The target is the Thoeris protein ThsB, a TIR-like domain-containing protein from a Gammaproteobacteria bacterium.

Target sequence: MRPAPYCLCAPVTEKAIENVRANGGAGAYKDTHPWYLAQEMLAQARSRDETLVVLFASGEPEEFGWWAEIEDIDVEAFHRGTWETRCAFSGLRPVAEIFRPLDSVALYPGVEQLRREAIEPVTQHRQYLNRTLLRPYAIAETPPYVGREETAPEGGPEDAPKSGIN

Starting minibinder sequence: MESEEEREEREARLVVLFLRESPDRFSTSEELVRALREYARRNGISAESVLRILKENPERFPRGMLRMVGDIIEILEEQLQ

Predicted complex (target, then binder):
Amino acid sequence: MRPAPYCLCAPVTEKAIENVRANGGAGAYKDTHPWYLAQEMLAQARSRDETLVVLFASGEPEEFGWWAEIEDIDVEAFHRGTWETRCAFSGLRPVAEIFRPLDSVALYPGVEQLRREAIEPVTQHRQYLNRTLLRPYAIAETPPYVGREETAPEGGPEDAPKSGIN
Amino acid sequence: MESEEEREEREARLVVLFLRESPDRFSTSEELVRALREYARRNGISAESVLRILKENPERFPRGMLRMVGDIIEILEEQLQ
């Protein structure tokens, strides 16, 4: 299954990542902002038999250290108020050093900008991620290392042939 | 010259586009409605037109967004009393 052309980017604490690694490389990301666009992206990826991934940024300086596959995105809306987003993920894997800087990824330009570029290619514009644009989460072009020569997920047990034949 | 029918379609597209691309940046429905009204005002779309557009075009939104749209409608109705 190939990766979707766009991915998610989200900030995490170093402690949260340590806990995910200790628990088999899977977890859930929680946010009080609604991840409706991400939810739509997951649905589109599934309809195309593609994998949606998330890049996690942490530390000082804030850089990508880990990435994972999105399993589910649930947005619960409370009357006239607030949201709770739960983004389940698995298969936590390290990011190669050359792809650690936030500005190593280009942001998703949005539907309107893509439509404009299709009509007038000279209007093409690449904006790169930074700390401000990372929050609450960002959508970016999927890095080229996703879906190529996968390494074993960090914190996962050694794969036995039984149900884990891969 | 833009006909009334063309104007109504353009306005619906703009409102739907805003909500499909922008809601994830807001932490409350009140913030979202405030931003939607400002966006609409800058595009010459009255708050009453926004309300009508949302009520008349539910099929233009993903199912997962319909509760958000309903909440926006409730807030707008309250503000426009």

Every structure and binding outcome described here is a computational prediction, not a measurement.

## Round 1: R67I/D71E

With R67I/D71E in the binder's fourth helix, computed binding goes down. Isoleucine still rests against the target's Ala77 but cannot reproduce the hydrogen bond from Arg67 to that residue's backbone. Glu71, like the aspartate before it, only grazes the target around Phe78, His79 and Arg80. The binder also loses Ser27's contact with target His33 and Glu30's salt bridge to target Arg80. Neither substitution can be singled out, and the starting design remains the reference.

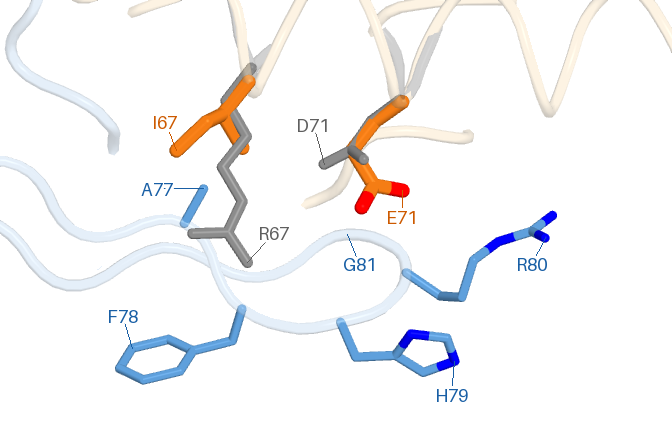
R67I/D71E beside target Ala77, Phe78, His79, Arg80 and Gly81, with old side chains in gray, new ones in orange and target residues in blue. Here and below, any dashes link polar atoms that lie close in one sampled model; only those that persist from model to model count as bonds in the text.

## Round 2: R20Q

R20Q, in the first helix, gives a poorer predicted binder. In the reference, binder Arg20 forms a salt bridge with Glu40 on a target helix, whereas the variant has no reliable bound pose. Glutamine is polar but shorter and uncharged, which suggests that the charge pairing helps position the binder. Arg20 stays.

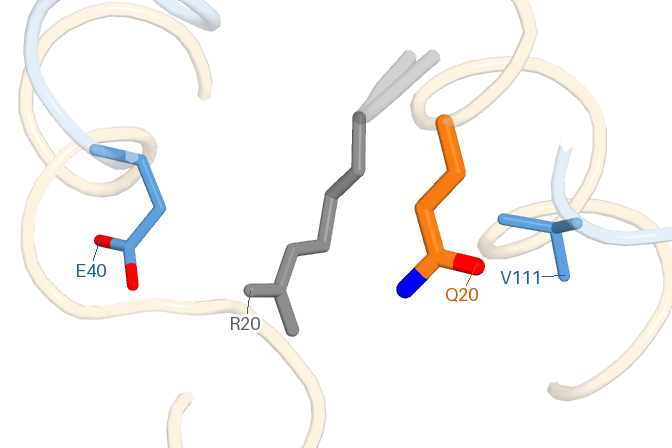
R20Q with target Glu40 and Val111.

## Round 3: R67N

R67N ranks about level with the reference and is not adopted. The short asparagine makes no lasting contact with the target, giving up the arginine's packing and hydrogen bond at target Ala77. The salt bridge from binder Glu30 to target Arg80 disappears too. These interactions therefore look dispensable, and their loss is unlikely to explain round 1 by itself.

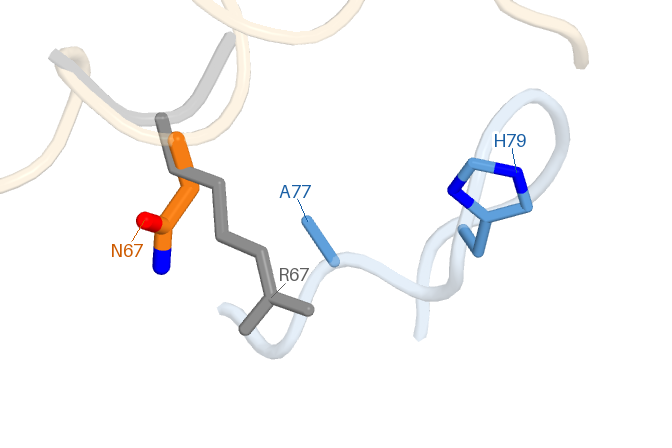
R67N with target Ala77 and His79.

## Round 4: F26D/S27H

Computed binding falls sharply with F26D/S27H, in the loop after the binder's first helix. In the reference, Phe26 lightly brushes target His33, Pro34 and Trp83, while Ser27 sits against His33. The variant cannot be placed with confidence and is dropped. A charge replacing an aromatic ring might unsettle the loop, or histidine might crowd the target, but the pair does not separate these possibilities.

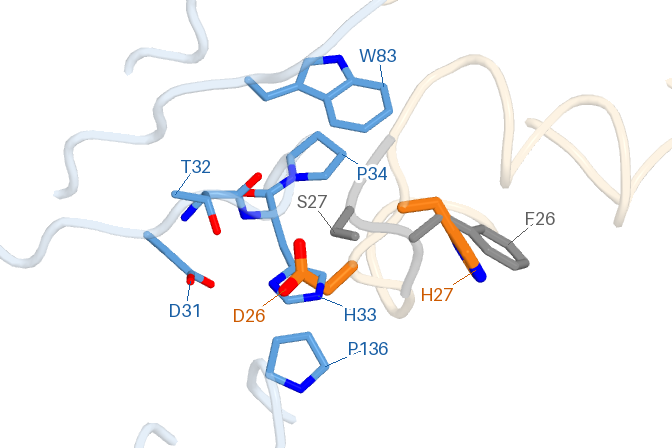
F26D/S27H laid onto the reference pose, near target Thr32, His33, Pro34 and Trp83.

## Round 5: R20H

R20H underperforms by a wide margin in silico. Again the binder's partner for target Glu40 is replaced, and again no dependable pose emerges. Histidine is mostly neutral and lacks arginine's reach. Together with round 2, this points to a need for a long, positively charged side chain, and the reference is unchanged.

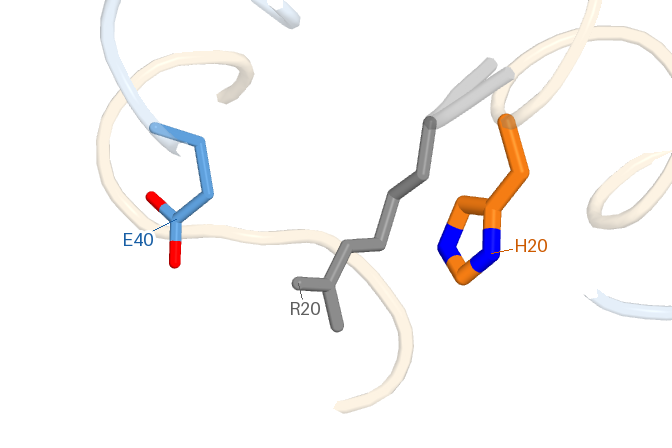
R20H with target Glu40.

## Round 6: M65V

The fourth-helix substitution M65V ranks lower. Met65 lies against the ring of target Tyr36, a contact that the shorter, branched valine does not maintain. Binder Leu14, Leu17 and Met68 gain contacts with target Arg115, Leu114 and Pro34, respectively. However, the binder's salt bridges from Arg20 to Glu40 and from Glu30 to Arg80 are lost, as is its Arg25 contact with target Pro136. Methionine's flexible reach may help seat the whole binder, and it is retained.

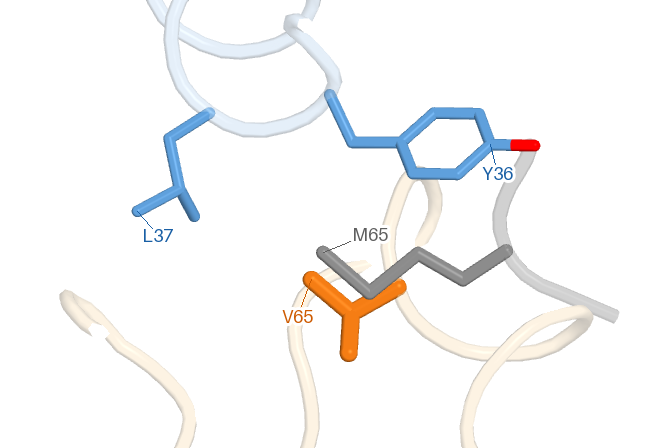
M65V with target Tyr36 and Leu37.

## Round 7: S27G/R67K

With S27G/R67K, computed binding goes up. Gly27 trades serine's packing on target His33 for glancing contacts with Thr32, His33 and the stretch from Gly81 to Trp83. Lys67 still leans on target Ala77, without the backbone hydrogen bond, and binder Ser29 gains a contact with target Arg80. Glycine may let the loop settle more comfortably, although the gain cannot be assigned to either substitution. Both enter the new reference.

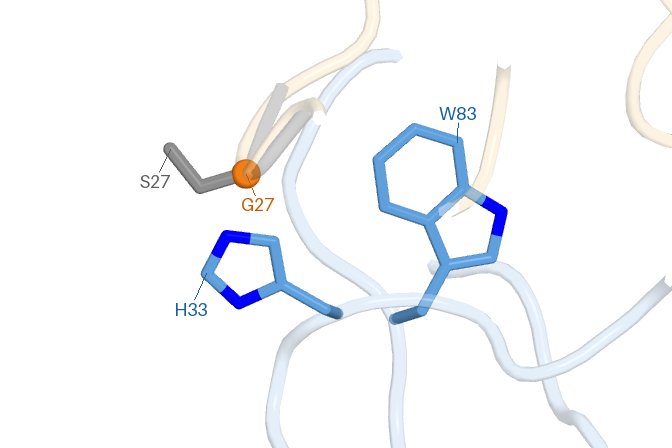
S27G with target His33 and Trp83.

## Round 8: S22Q

S22Q is a better predicted binder and becomes the reference. Neither serine nor glutamine at this first-helix position touches the target consistently, so contacts do not explain the result. Glutamine generally favors helices more than serine does, which makes an indirect effect on the binder's fold plausible.

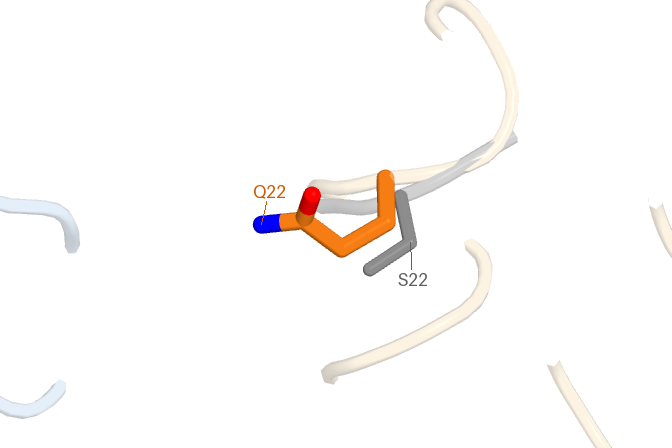
S22Q, with no target residue close enough to be drawn.

## Round 9: R20L/D71G

R20L/D71G ranks far lower, and no trustworthy pose is found. Leucine cannot pair with target Glu40. Glycine removes the side chain of binder Asp71, which in the current reference lies against target His79 and Arg80 and hydrogen-bonds to the histidine and to the arginine's backbone. The result fits the earlier losses at position 20, though a helix-weakening glycine could add to it. Neither substitution is kept.

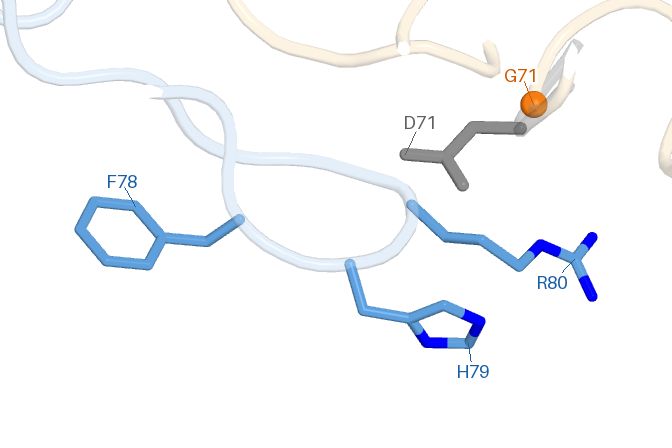
D71G with target Phe78, His79 and Arg80.

## Round 10: D71E/E74P

A much poorer predicted binder results from D71E/E74P, and it is set aside. In the reference, binder Asp71 engages target His79 and Arg80, and binder Glu74 forms a salt bridge with Arg80. The variant's placement is uncertain. Proline removes a charge and probably distorts the fourth helix, but Glu71 also appeared in the lower-ranked variant of round 1 and may share responsibility.

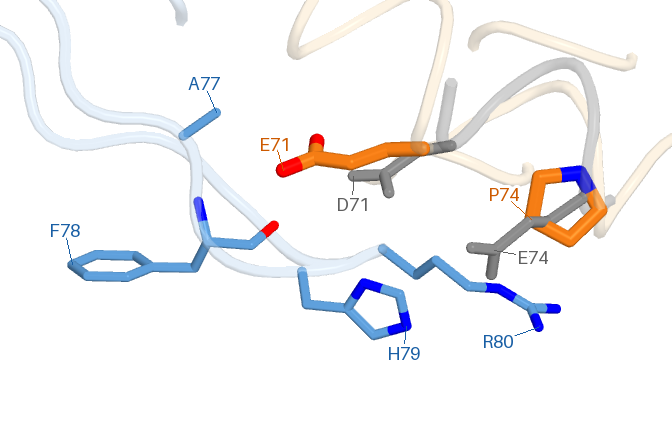
D71E/E74P laid onto the reference pose, with target Ala77, Phe78, His79 and Arg80.

## Round 11: E21Q/P62L/E74Q

Computed binding drops steeply for E21Q/P62L/E74Q. In the reference, binder Glu21 touches target Gly110 and Val111 and hydrogen-bonds to the valine's backbone. The binder's loop residue Pro62 rests on target Glu40, and its Glu74 pairs with target Arg80. The variant removes negative charges and a rigid loop residue together, and with no credible pose the cause stays open. The reference stands.

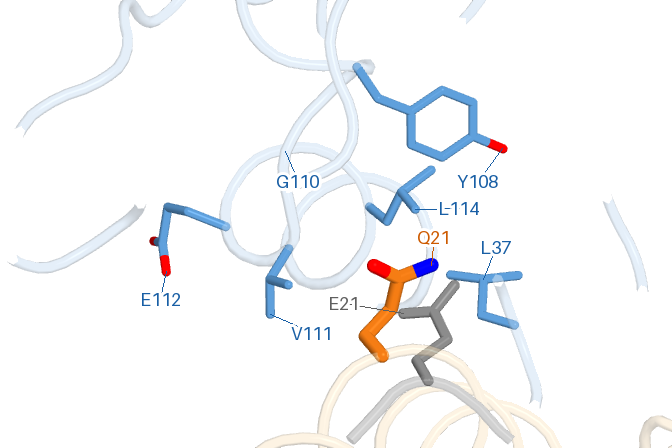
E21Q with target Leu37, Gly110, Val111 and Leu114.

## Round 12: D24K/F26L/D71Y

D24K/F26L/D71Y underperforms badly in silico and is discarded. Binder Asp24 nestles among target Pro34, Trp35, Tyr36 and Tyr137, hydrogen-bonding to Tyr137 and to the backbone of Tyr36 and Leu37. A small carboxylate suits this spot at the start of a target helix, where backbone NH groups are typically exposed. Lysine keeps only the contact with Tyr137.

Binder Leu26 grazes the same residues as Phe26 did, and Tyr71 spreads over target Ala77 to Arg80 without aspartate's hydrogen bonds. Binder Met68 gains target Trp83, but the hydrogen bonds from binder Ser29 to Gly81 and from binder Lys67 to His79 vanish. Losing the Asp24 network is a likely contributor, although it is not tested alone.

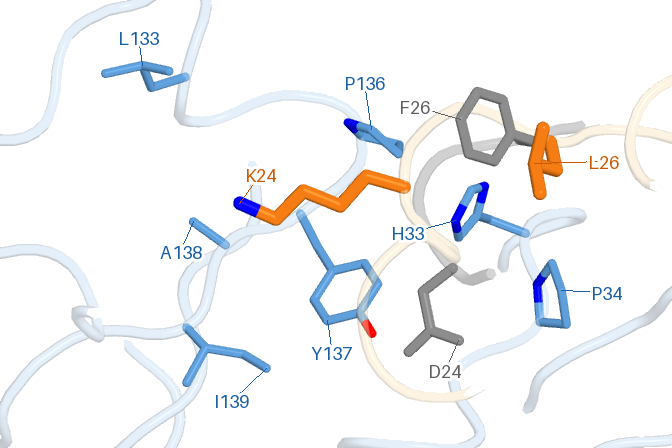
D24K/F26L with target His33, Pro34, Pro136 and Tyr137.

## Round 13: D24Y/F26T/K67H

D24Y/F26T/K67H also ranks far below the reference, with no convincing bound arrangement, and is not carried forward. Tyrosine is probably too bulky for the niche that binder Asp24 fills beside target Tyr36. Threonine replaces the loop's aromatic ring, and histidine replaces a lysine that contacts target Ala77 and hydrogen-bonds to His79. Since position 67 tolerated asparagine, suspicion falls more on positions 24 and 26.

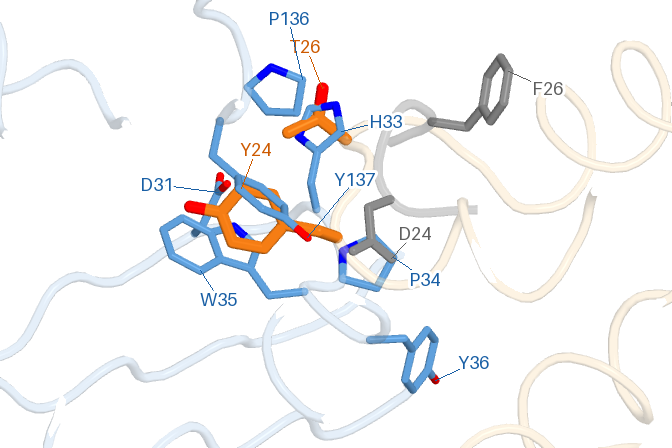
D24Y/F26T laid onto the reference pose, with target His33, Pro34, Trp35, Tyr36 and Tyr137.

## Round 14: G27Q/S29P

G27Q/S29P sends computed binding down substantially. Gln27 replaces glycine's light touches with a hydrogen bond to target Thr32 and packing on His33. Pro29, in the second helix, contacts target Arg80 and Trp83 but loses serine's hydrogen bonding to Gly81, including the backbone-to-backbone link. Binder Lys67 also loses its bond to target His79. Proline has no backbone NH, so the broken Gly81 link is a plausible cause, though Gln27 may contribute. The reference keeps Gly27 and Ser29.

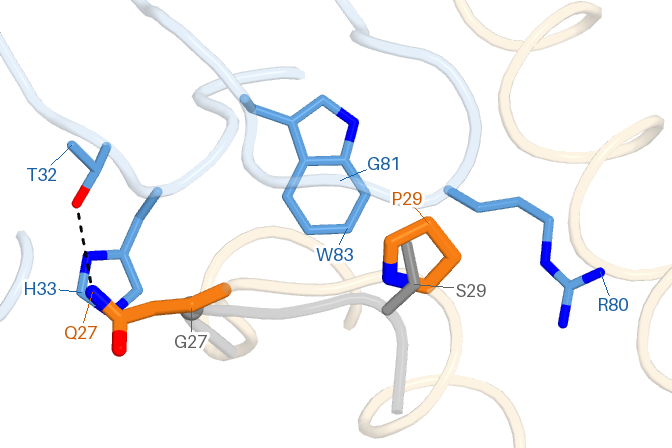
G27Q/S29P with target Thr32, His33, Arg80, Gly81 and Trp83.

## Round 15: E21F/P23A/S29Q

E21F/P23A/S29Q outperforms the reference in silico and replaces it. Phe21 exchanges glutamate's contacts at target Gly110 and Val111 for hydrophobic packing on Leu37 and Leu114. Ala23 only skims target Pro34 and Tyr36, where proline pressed on Tyr36. Gln29 preserves the backbone link to target Gly81, adds hydrogen bonds to the backbone of Phe78 and Arg80, and lies against His79, Arg80 and Trp83.

Elsewhere, binder Met68 gains target Trp83 and binder Glu74 gains His79. Binder Lys67 swaps packing on Ala77 for a hydrogen bond to its backbone, and both Lys67 and Asp71 stop hydrogen-bonding to His79. The aromatic packing and glutamine's longer reach are reasonable explanations, but no substitution is isolated.

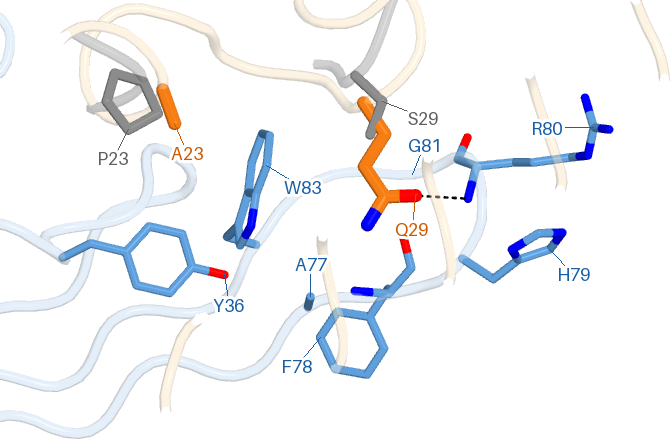
P23A/S29Q with target Tyr36, Phe78, His79, Arg80, Gly81 and Trp83.

## Round 16: I75V

Shortening a fourth-helix side chain with I75V makes a poorer predicted binder. Ile75 rests against target Arg80, while valine holds no steady contact, and binder Gln29 and Asp71 lose their packing on target His79. The extra carbon of isoleucine seems to support the fit along this target loop, so Ile75 stays.

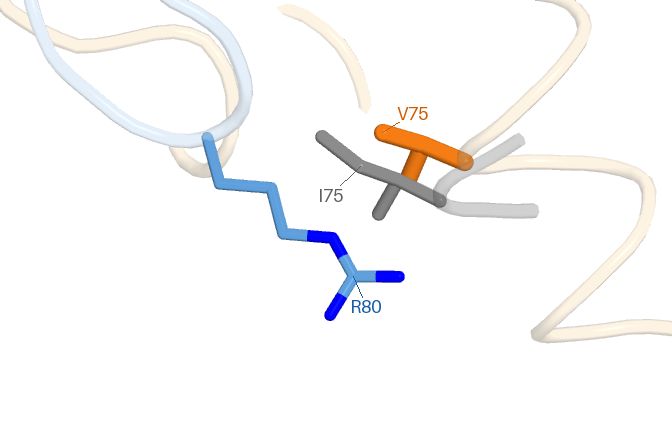
I75V with target Arg80.

## The resulting design

The best design is the round 15 variant, which carries E21F/S22Q/P23A/S27G/S29Q/R67K. It ranks far above the start in silico, and its interface is predicted with confidence.

Final sequence: MESEEEREEREARLVVLFLRFQADRFGTQEELVRALREYARRNGISAESVLRILKENPERFPRGMLKMVGDIIEILEEQLQ

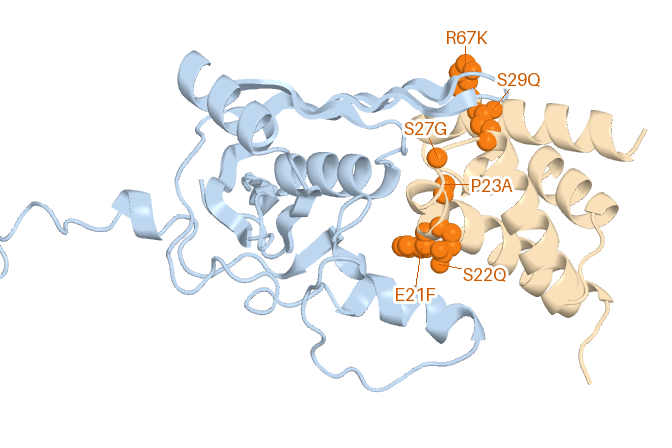
The whole final complex, with the target in pale blue, the binder in pale orange and side chains that differ from the start as orange spheres.

## What the target wants

Around the target helix running from Tyr36 to Glu40, the predictions favor a long cation at binder position 20 to pair with Glu40, and a flexible hydrophobic side chain at 65 to reach Tyr36. Single substitutions support both. Combined substitutions suggest a small carboxylate at 24 for the backbone of Tyr36 and Leu37, and an aromatic ring at 21 for Leu37 and Leu114.

Along the target stretch from Phe78 to Trp83, the predictions favor a binder residue at 29 that keeps the backbone link to Gly81, with glutamine adding further hydrogen bonds. Isoleucine is preferred to valine at 75, against Arg80. In the final model, binder Glu78 pairs with Arg80, Asp71 and Glu74 flank His79, and Met68 spans Tyr36 and Trp83. Binder position 67 appears tolerant, glycine suits 27, and glutamine helps at 22 without steady target contact.

The predictions disfavor removing the charge at binder position 20 or shortening 65 or 75 to valine. Less certainly, because these changes came in combinations, they also disfavor large side chains at 24, replacing Phe26 or Asp71, and proline at 29 or 74.